The surface covered by the binder lay across the β-strands of an Actinomycetes acetyltransferase, where aromatic and aliphatic side chains mixed with charged ones, and extended onto the neighboring loops. The binder was a nanobody (VHH). All structures were computed, and every binding outcome was a prediction drawn from the modeled interface, not a measurement.

Target sequence: MSIPERTAENGYEGRRFTSGDVPAGVESPTATYRQDGDLLWGEFAGGHARRGALTGVCAPDGTLDFAYCMVLDTGEIVSGRCHSTPETLADGRVRLHEEWERYGEHAATGVSLLEELPTATATATTATENEHEHEDEDRT

Starting nanobody: QLQLVESGGGLVQAGGSMRLSCAASGSYSIYNIGWHRQAPGKQRELVAAILGDRTKYDDSVKGRFTISRDNTKNTVYLQMNSLKVEDTAVYYCARAQSWMHPDYYWGQGTQVTVSS

The predicted pose of the binder on its target:
Amino acid sequence: MSIPERTAENGYEGRRFTSGDVPAGVESPTATYRQDGDLLWGEFAGGHARRGALTGVCAPDGTLDFAYCMVLDTGEIVSGRCHSTPETLADGRVRLHEEWERYGEHAATGVSLLEELPTATATATTATENEHEHEDEDRT
Amino acid sequence: QLQLVESGGGLVQAGGSMRLSCAASGSYSIYNIGWHRQAPGKQRELVAAILGDRTKYDDSVKGRFTISRDNTKNTVYLQMNSLKVEDTAVYYCARAQSWMHPDYYWGQGTQVTVSS
């Protein structure tokens, strides 16, 4: 089963992202992006981020410019901005190349990658293998 | 725990060259590593970065500095050529998981001093 490609107008709507270079099993924040035309917004949480939000714009080529803020487990407030450039992976997921800046007491600049999380229901080959293995296991 | 260890700093004459190294321990990825610097009384600033297959440079170092990666040694390098007095700073390698994550994994820093 293939996942339909989203349209360019709302290509980020409902897509979920996390850090692209963290070992499997390591907890990282997860963001859900929303989009309506050129408006982008979203929410995130996880790792040491208790709750975060972002708002900004999506250019026609899919680049993003947004402001973000979050409250940390420590109670500290962090805000900043980010410029993201998309890369479409072979399986249709998006990787975001990010240049960001934090303001105030946490002032810093940096770069990072986000990658789209796999779809929880992508099951074409897995469903065939699961049904095959499920039937085998049930006979025991 | 993850450690980033910088080395290669020191004193150099203006116009000279220097190579900094950032070695990462453990199974830590070096695909997203930035070199930052902090001059006295200033904020840390990103100088150069490897971001997957891409590189980025601050305009003040373009054409003079080159960032590179050696996966076999789990090390990122900053080759600095045509050094200027204004390049004097403590240089840090660093990695953040993302802008969403508060943790920054910094090295201890290495001093670069460029004398006229």

Numbering ran sequentially along each chain rather than by an antibody scheme. Each trial changed the parent sequence, meaning the best nanobody so far.

Trial 1 made the change H101K in CDR3. The starting nanobody had no reliable placement on the target, so H101 had no assignable contacts. The variant outperformed it in silico and became the parent sequence. K101 rested against target P29, perhaps because the long, flexible lysine could lay its methylene groups along the proline ring.

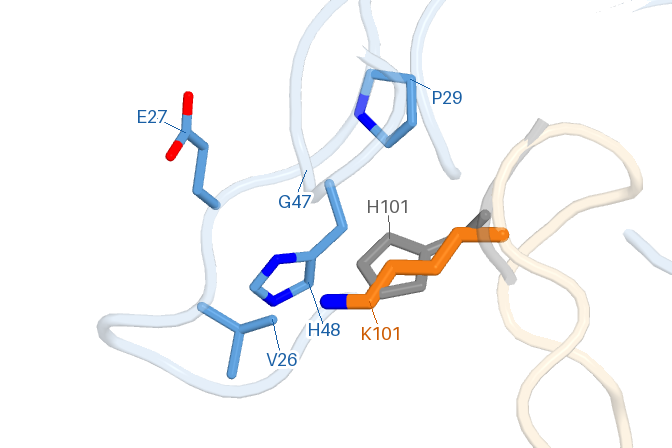
H101K beside target E27, P29 and G47, with the old side chain gray, the new one orange and target residues blue. These views use one predicted model apiece and draw its polar contacts as dashes; only those that persist from model to model count as bonds in the text.

Trial 2 tested Y31N+A96P. Y31 in CDR1 had grazed target E87 and R95, and A96 in CDR3 had brushed target W100, V111 and S112. The pair was predicted to diminish binding and was dropped. The variant had no dependable pose. Losing the aromatic ring or stiffening the base of CDR3 could each have been responsible.

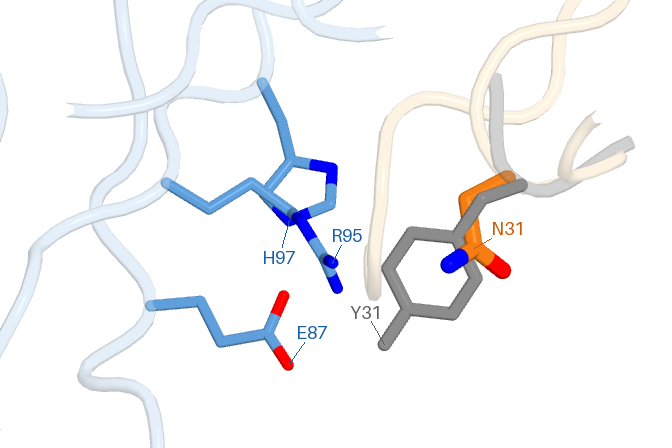
Y31N near target E87, R95 and H97, with the variant laid onto the earlier design's pose.

Trial 3 introduced L51F+P102L. L51 in CDR2 had leaned on target V111, and P102 in CDR3 on target W100. Predicted affinity rose sharply, and both changes entered the parent sequence. F51 lay across target H97, E98, E99 and V111, with a backbone hydrogen bond to H97, while L102 nestled among target L72, V78, R102 and H106. At target S19, binder Q97 gained a contact and binder S98 lost a hydrogen bond. The larger hydrophobic side chains probably covered their patches more fully, though neither change could be credited alone.

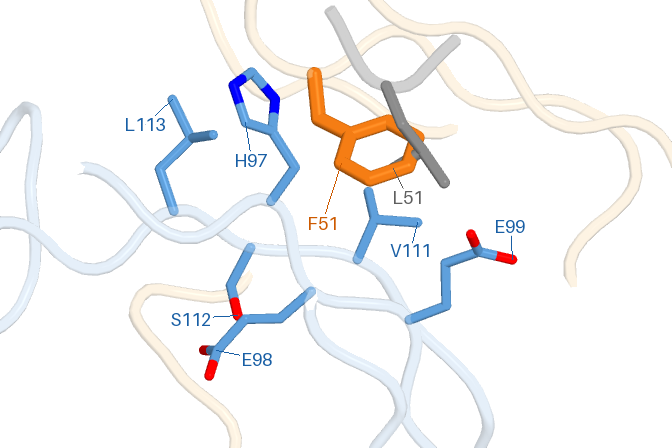
L51F with target H97, E98, E99 and V111.

Trial 4 examined G52F in CDR2, where glycine had only skimmed target H97 and L113. The variant was far less likely to bind, by the model, and was set aside. F52 reached target R95 and H97, but binder F51 lost target E99 and binder N32 lost target S112. A second bulky ring may have pushed its neighbors out of position.

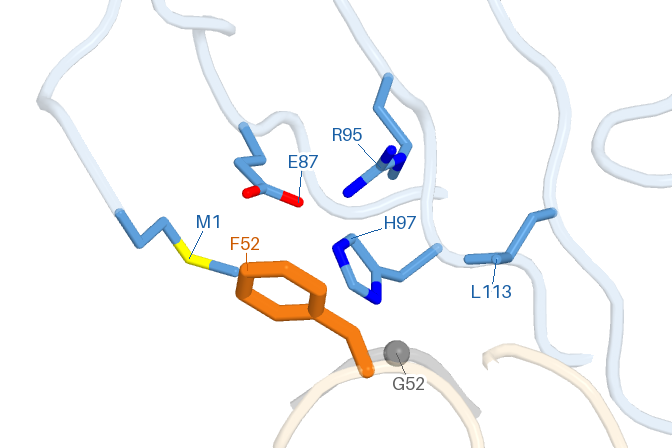
G52F near target E87, R95, H97 and L113.

Trial 5 made N32V in CDR1, replacing an asparagine that sat against target V111 and S112. This change was predicted to boost binding and was carried forward. V32 contacted target V111 and L113, while binder Y31 gained a hydrogen bond to target R95 and contact with target L113. Valine likely suited this aliphatic patch better than a polar amide, which is costly to remove from water.

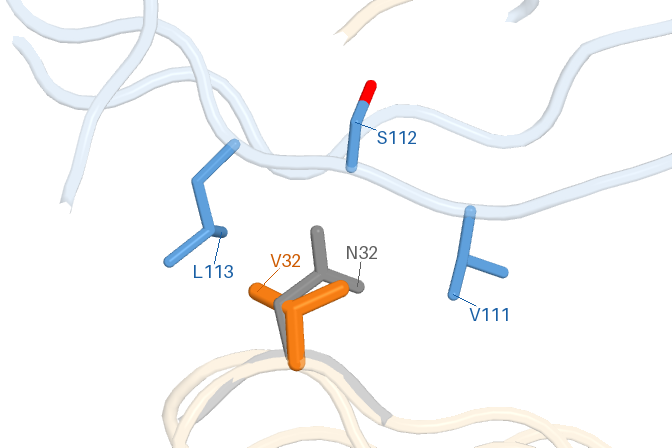
N32V alongside target V111, S112 and L113.

Trial 6 tested K101P in CDR3. By then, K101 touched target P29 and G47, hydrogen-bonded to the backbone of target E27, and bonded through its own backbone to target R102. Predicted affinity fell steeply, so lysine stayed. The pose shifted, placing P101 against target H48, A49, M70 and L72, with a bond between its backbone and that of H48. Binder V32 and A49 both lost target V111. Proline lacks lysine's reach and restricts the backbone, which plausibly redirected the loop.

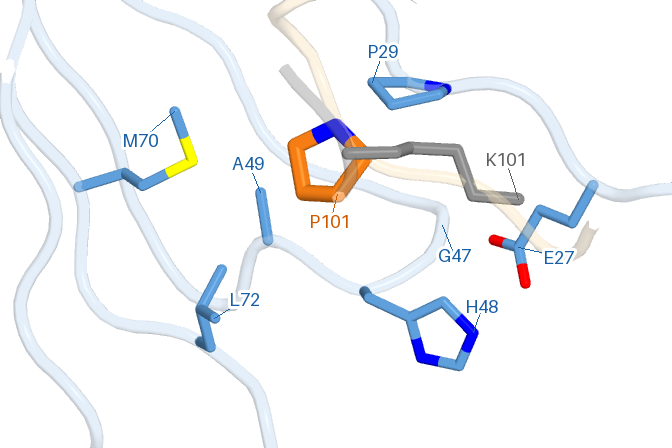
K101P among target P29, H48, A49, M70 and L72.

Trial 7 combined Q97G+M100F in CDR3. Q97 had hydrogen-bonded to target S19 and S28 and touched V22; M100 had lain against target P29, F44 and L114. The variant greatly underperformed the parent sequence in silico and was discarded. G97 merely grazed target S112, whereas F100 kept methionine's partners and added target T18. Lost hydrogen bonds or crowding by the rigid ring could have contributed, but this trial did not separate them.

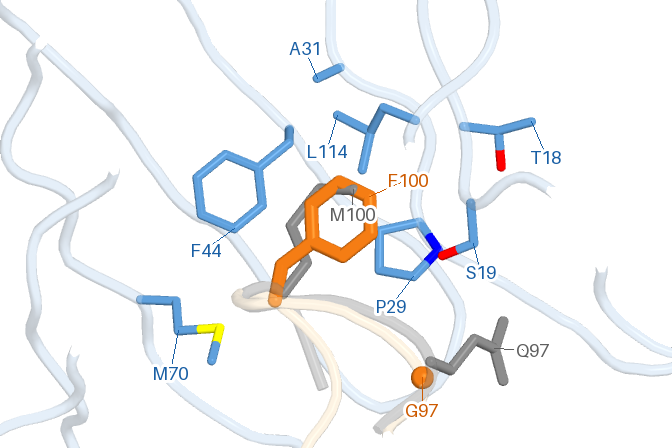
Q97G+M100F with target T18, S19, P29, F44 and L114.

Trial 8 introduced K101D+Y104N in CDR3. K101 had engaged target E27, P29, G47 and R102, while Y104 had rested on target W100 and bonded to the backbone of target T109. By the model, binding became much less likely, and neither change was kept. D101 still touched target P29 and hydrogen-bonded to target H48, but N104 found no lasting partner. The bond to target E27 was gone, and a carboxylate may have been poorly suited to that acidic loop, although the two changes were confounded.

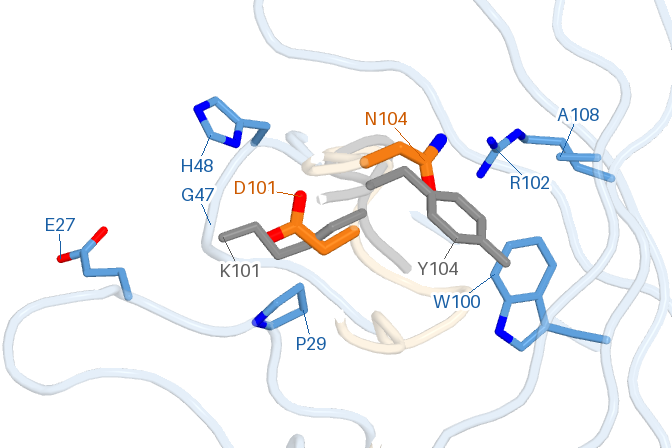
K101D+Y104N near target E27, P29, H48 and W100.

Trial 9 examined R54L+W99Y. R54 in CDR2 had contacted target T85 and H97. W99 in CDR3 had sat among target F44, L54, F66, Y68, E98, W100 and L114, hydrogen-bonding to E98 and, through its backbone, to Y68. Predicted affinity was essentially unchanged, and the parent sequence stood. Binder L54 kept arginine's contacts. Y99 retained most of the pocket, losing target L54 and L114 but adding hydrogen bonds to target Y33 and R102. New polar contacts may have offset the smaller ring.

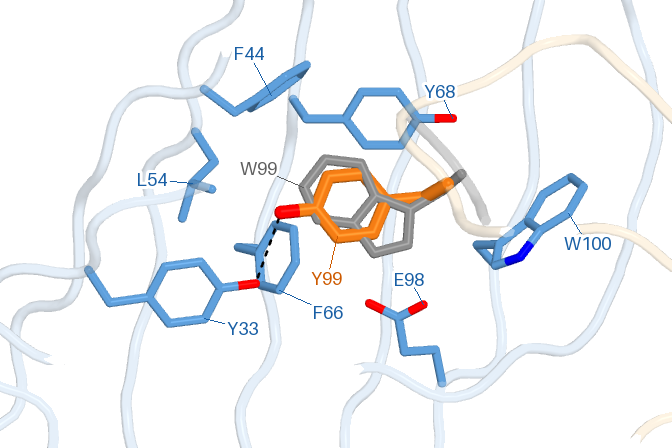
W99Y among target Y33, F44, F66, Y68 and W100.

Trial 10 made L102E in CDR3, where leucine had fitted against target L72, V78, R102 and H106. The variant underperformed in silico, and leucine was retained. Of those partners, E102 kept only target L72, and it formed a hydrogen bond to target H48. The charged group probably could not replace leucine's nonpolar packing, even with a target arginine nearby.

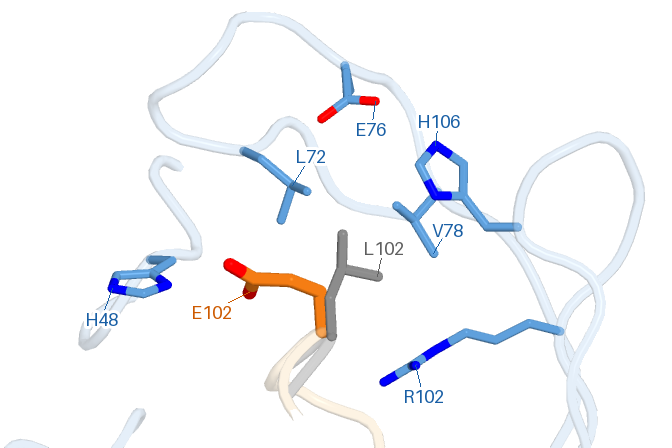
L102E with target H48, L72, V78, R102 and H106.

Trial 11 tested Q97G alone, removing the CDR3 side chain that had reached target S19, V22 and S28. Predicted affinity fell, and the change was rejected. G97 made only a backbone hydrogen bond to target S19, so glutamine's amide likely helped secure this region. The drop was smaller than in trial 7, suggesting that M100F had added a cost there.

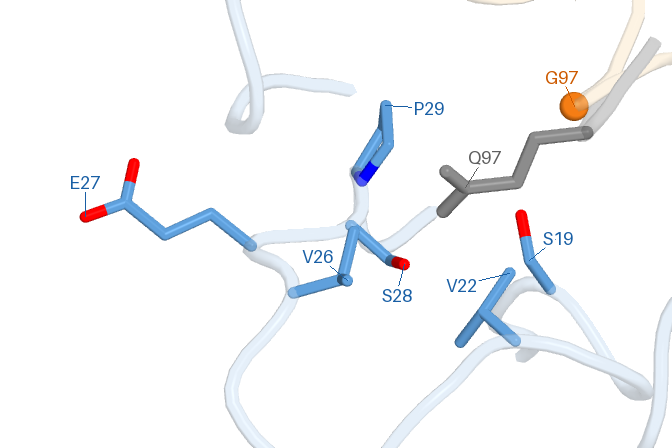
Q97G beside target S19, V22 and S28.

Trial 12 introduced Y104T in CDR3, at the tyrosine that had contacted target W100 and the backbone of target T109. The variant performed about as well in silico as the parent sequence, which was retained. T104 had no persistent target contact, so the tyrosine's interactions appeared dispensable. This pointed toward K101D as the main liability in trial 8, although threonine and asparagine need not behave alike.

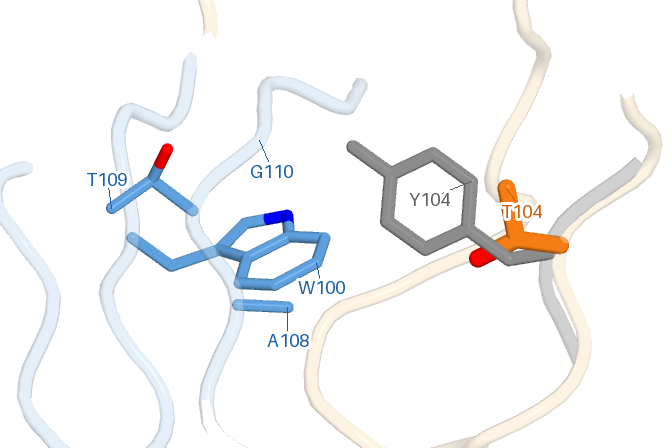
Y104T near target W100, A108, T109 and G110.

Trial 13 combined Y28F+R54A. Y28 in CDR1 had rested on target P23, and R54 in CDR2 on target T85 and H97. The changes were predicted to diminish binding greatly and were dropped. The nanobody shifted, neither new residue held a stable contact, and binder S29 and Y31 lost their hydrogen bonds to target D21 and R95. Alanine may have been too short to pack where leucine had sufficed, but Y28F could also have contributed.

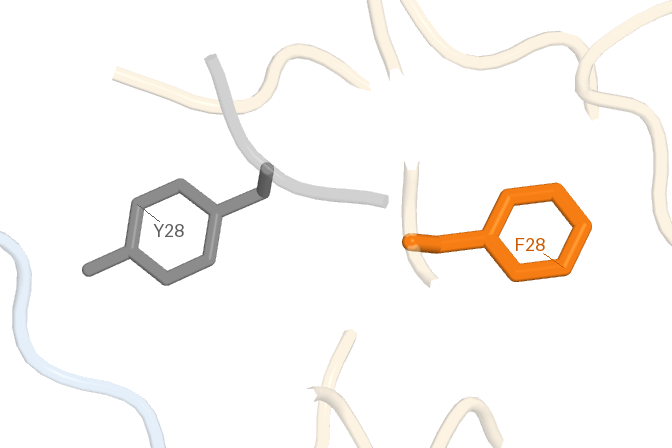
Y28F with the old binder laid onto the new pose and no target residue close enough to draw.

Trial 14 examined Y28F+L102F, altering the CDR1 contact with target P23 and the CDR3 contacts with target L72, V78, R102 and H106. The variant underperformed in silico by a wide margin and was not kept. F28 only brushed target P23. F102 retained all of leucine's partners, although binder Q97 lost target S19 and binder K101 lost target G47. The larger ring might have displaced CDR3, but Y28F was shared with trial 13, and the contacts did not settle the cause.

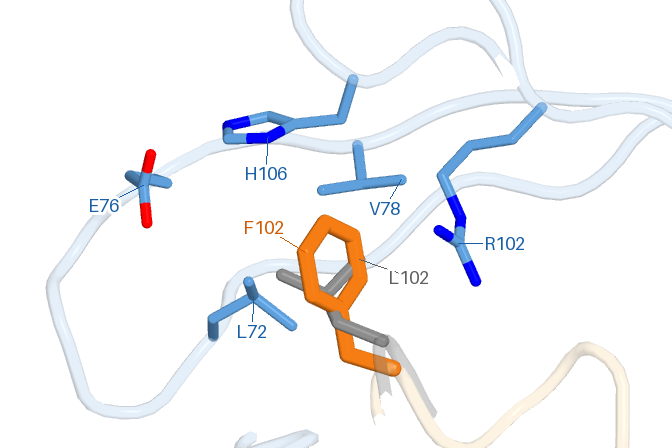
L102F among target L72, V78, R102 and H106.

Trial 15 tested S29D+W99P. S29 in CDR1 had hydrogen-bonded to target D21, and W99 in CDR3 had filled the pocket around target F44, F66 and Y68. The model judged binding far less likely, leaving the parent sequence in place. In a shifted pose, D29 had no lasting contact and P99 scarcely reached target S19. Removing the ring from the pocket was a plausible cause, as was repulsion between binder D29 and target D21.

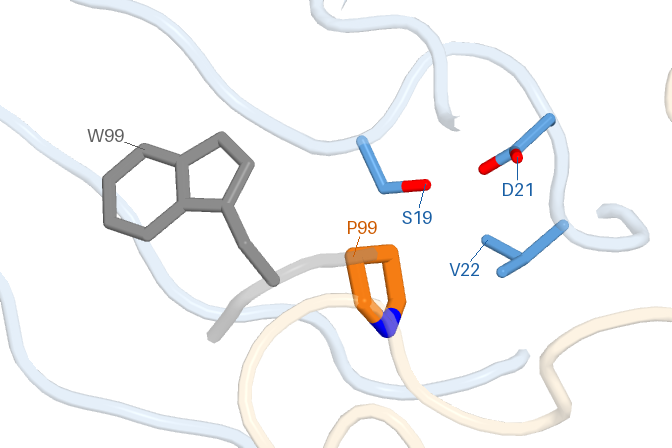
W99P near target S19, D21 and V22, with the old binder laid onto the new pose.

The best design overall was the parent sequence reached in trial 5, carrying N32V+L51F+H101K+P102L. It far outperformed the starting nanobody in silico and had a confidently modeled interface.

Final nanobody: QLQLVESGGGLVQAGGSMRLSCAASGSYSIYVIGWHRQAPGKQRELVAAIFGDRTKYDDSVKGRFTISRDNTKNTVYLQMNSLKVEDTAVYYCARAQSWMKLDYYWGQGTQVTVSS

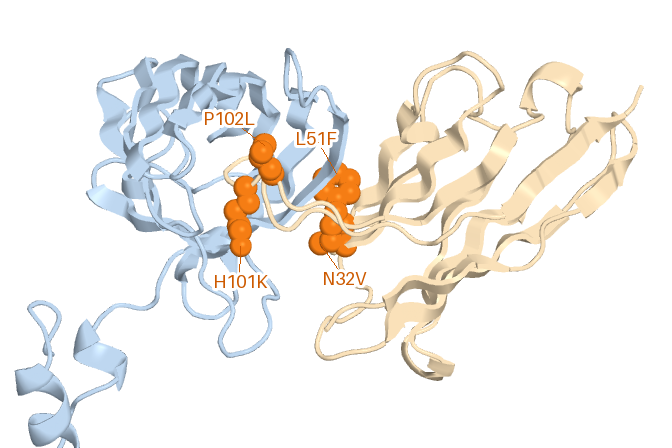
The whole final complex, with the target pale blue, the binder pale orange and side chains that differ from the start as orange spheres.

The predictions favored hydrophobic coverage of the target's strands, bordered by polar contacts. In CDR3, that meant an aromatic residue at 99 for the pocket around target F44, F66 and Y68, methionine at 100, and leucine at 102 against target L72 and V78. Glutamine at 97 and lysine at 101 supplied hydrogen bonds around target S19, E27 and S28. In the other loops, the model preferred a small aliphatic valine at 32 against target V111 and L113, phenylalanine at 51 (tested only together with leucine at 102), and glycine at 52. Threonine at 104 was tolerated, as was R54L+W99Y.

The predictions disfavored a bulky ring at binder position 52, glycine at 97, proline at 101 and glutamate at 102. Evidence from paired changes, and thus less certain, also argued against proline at 96 or 99, aspartate at 29 or 101, asparagine at 31, alanine at 54, and phenylalanine at 28, 100 or 102.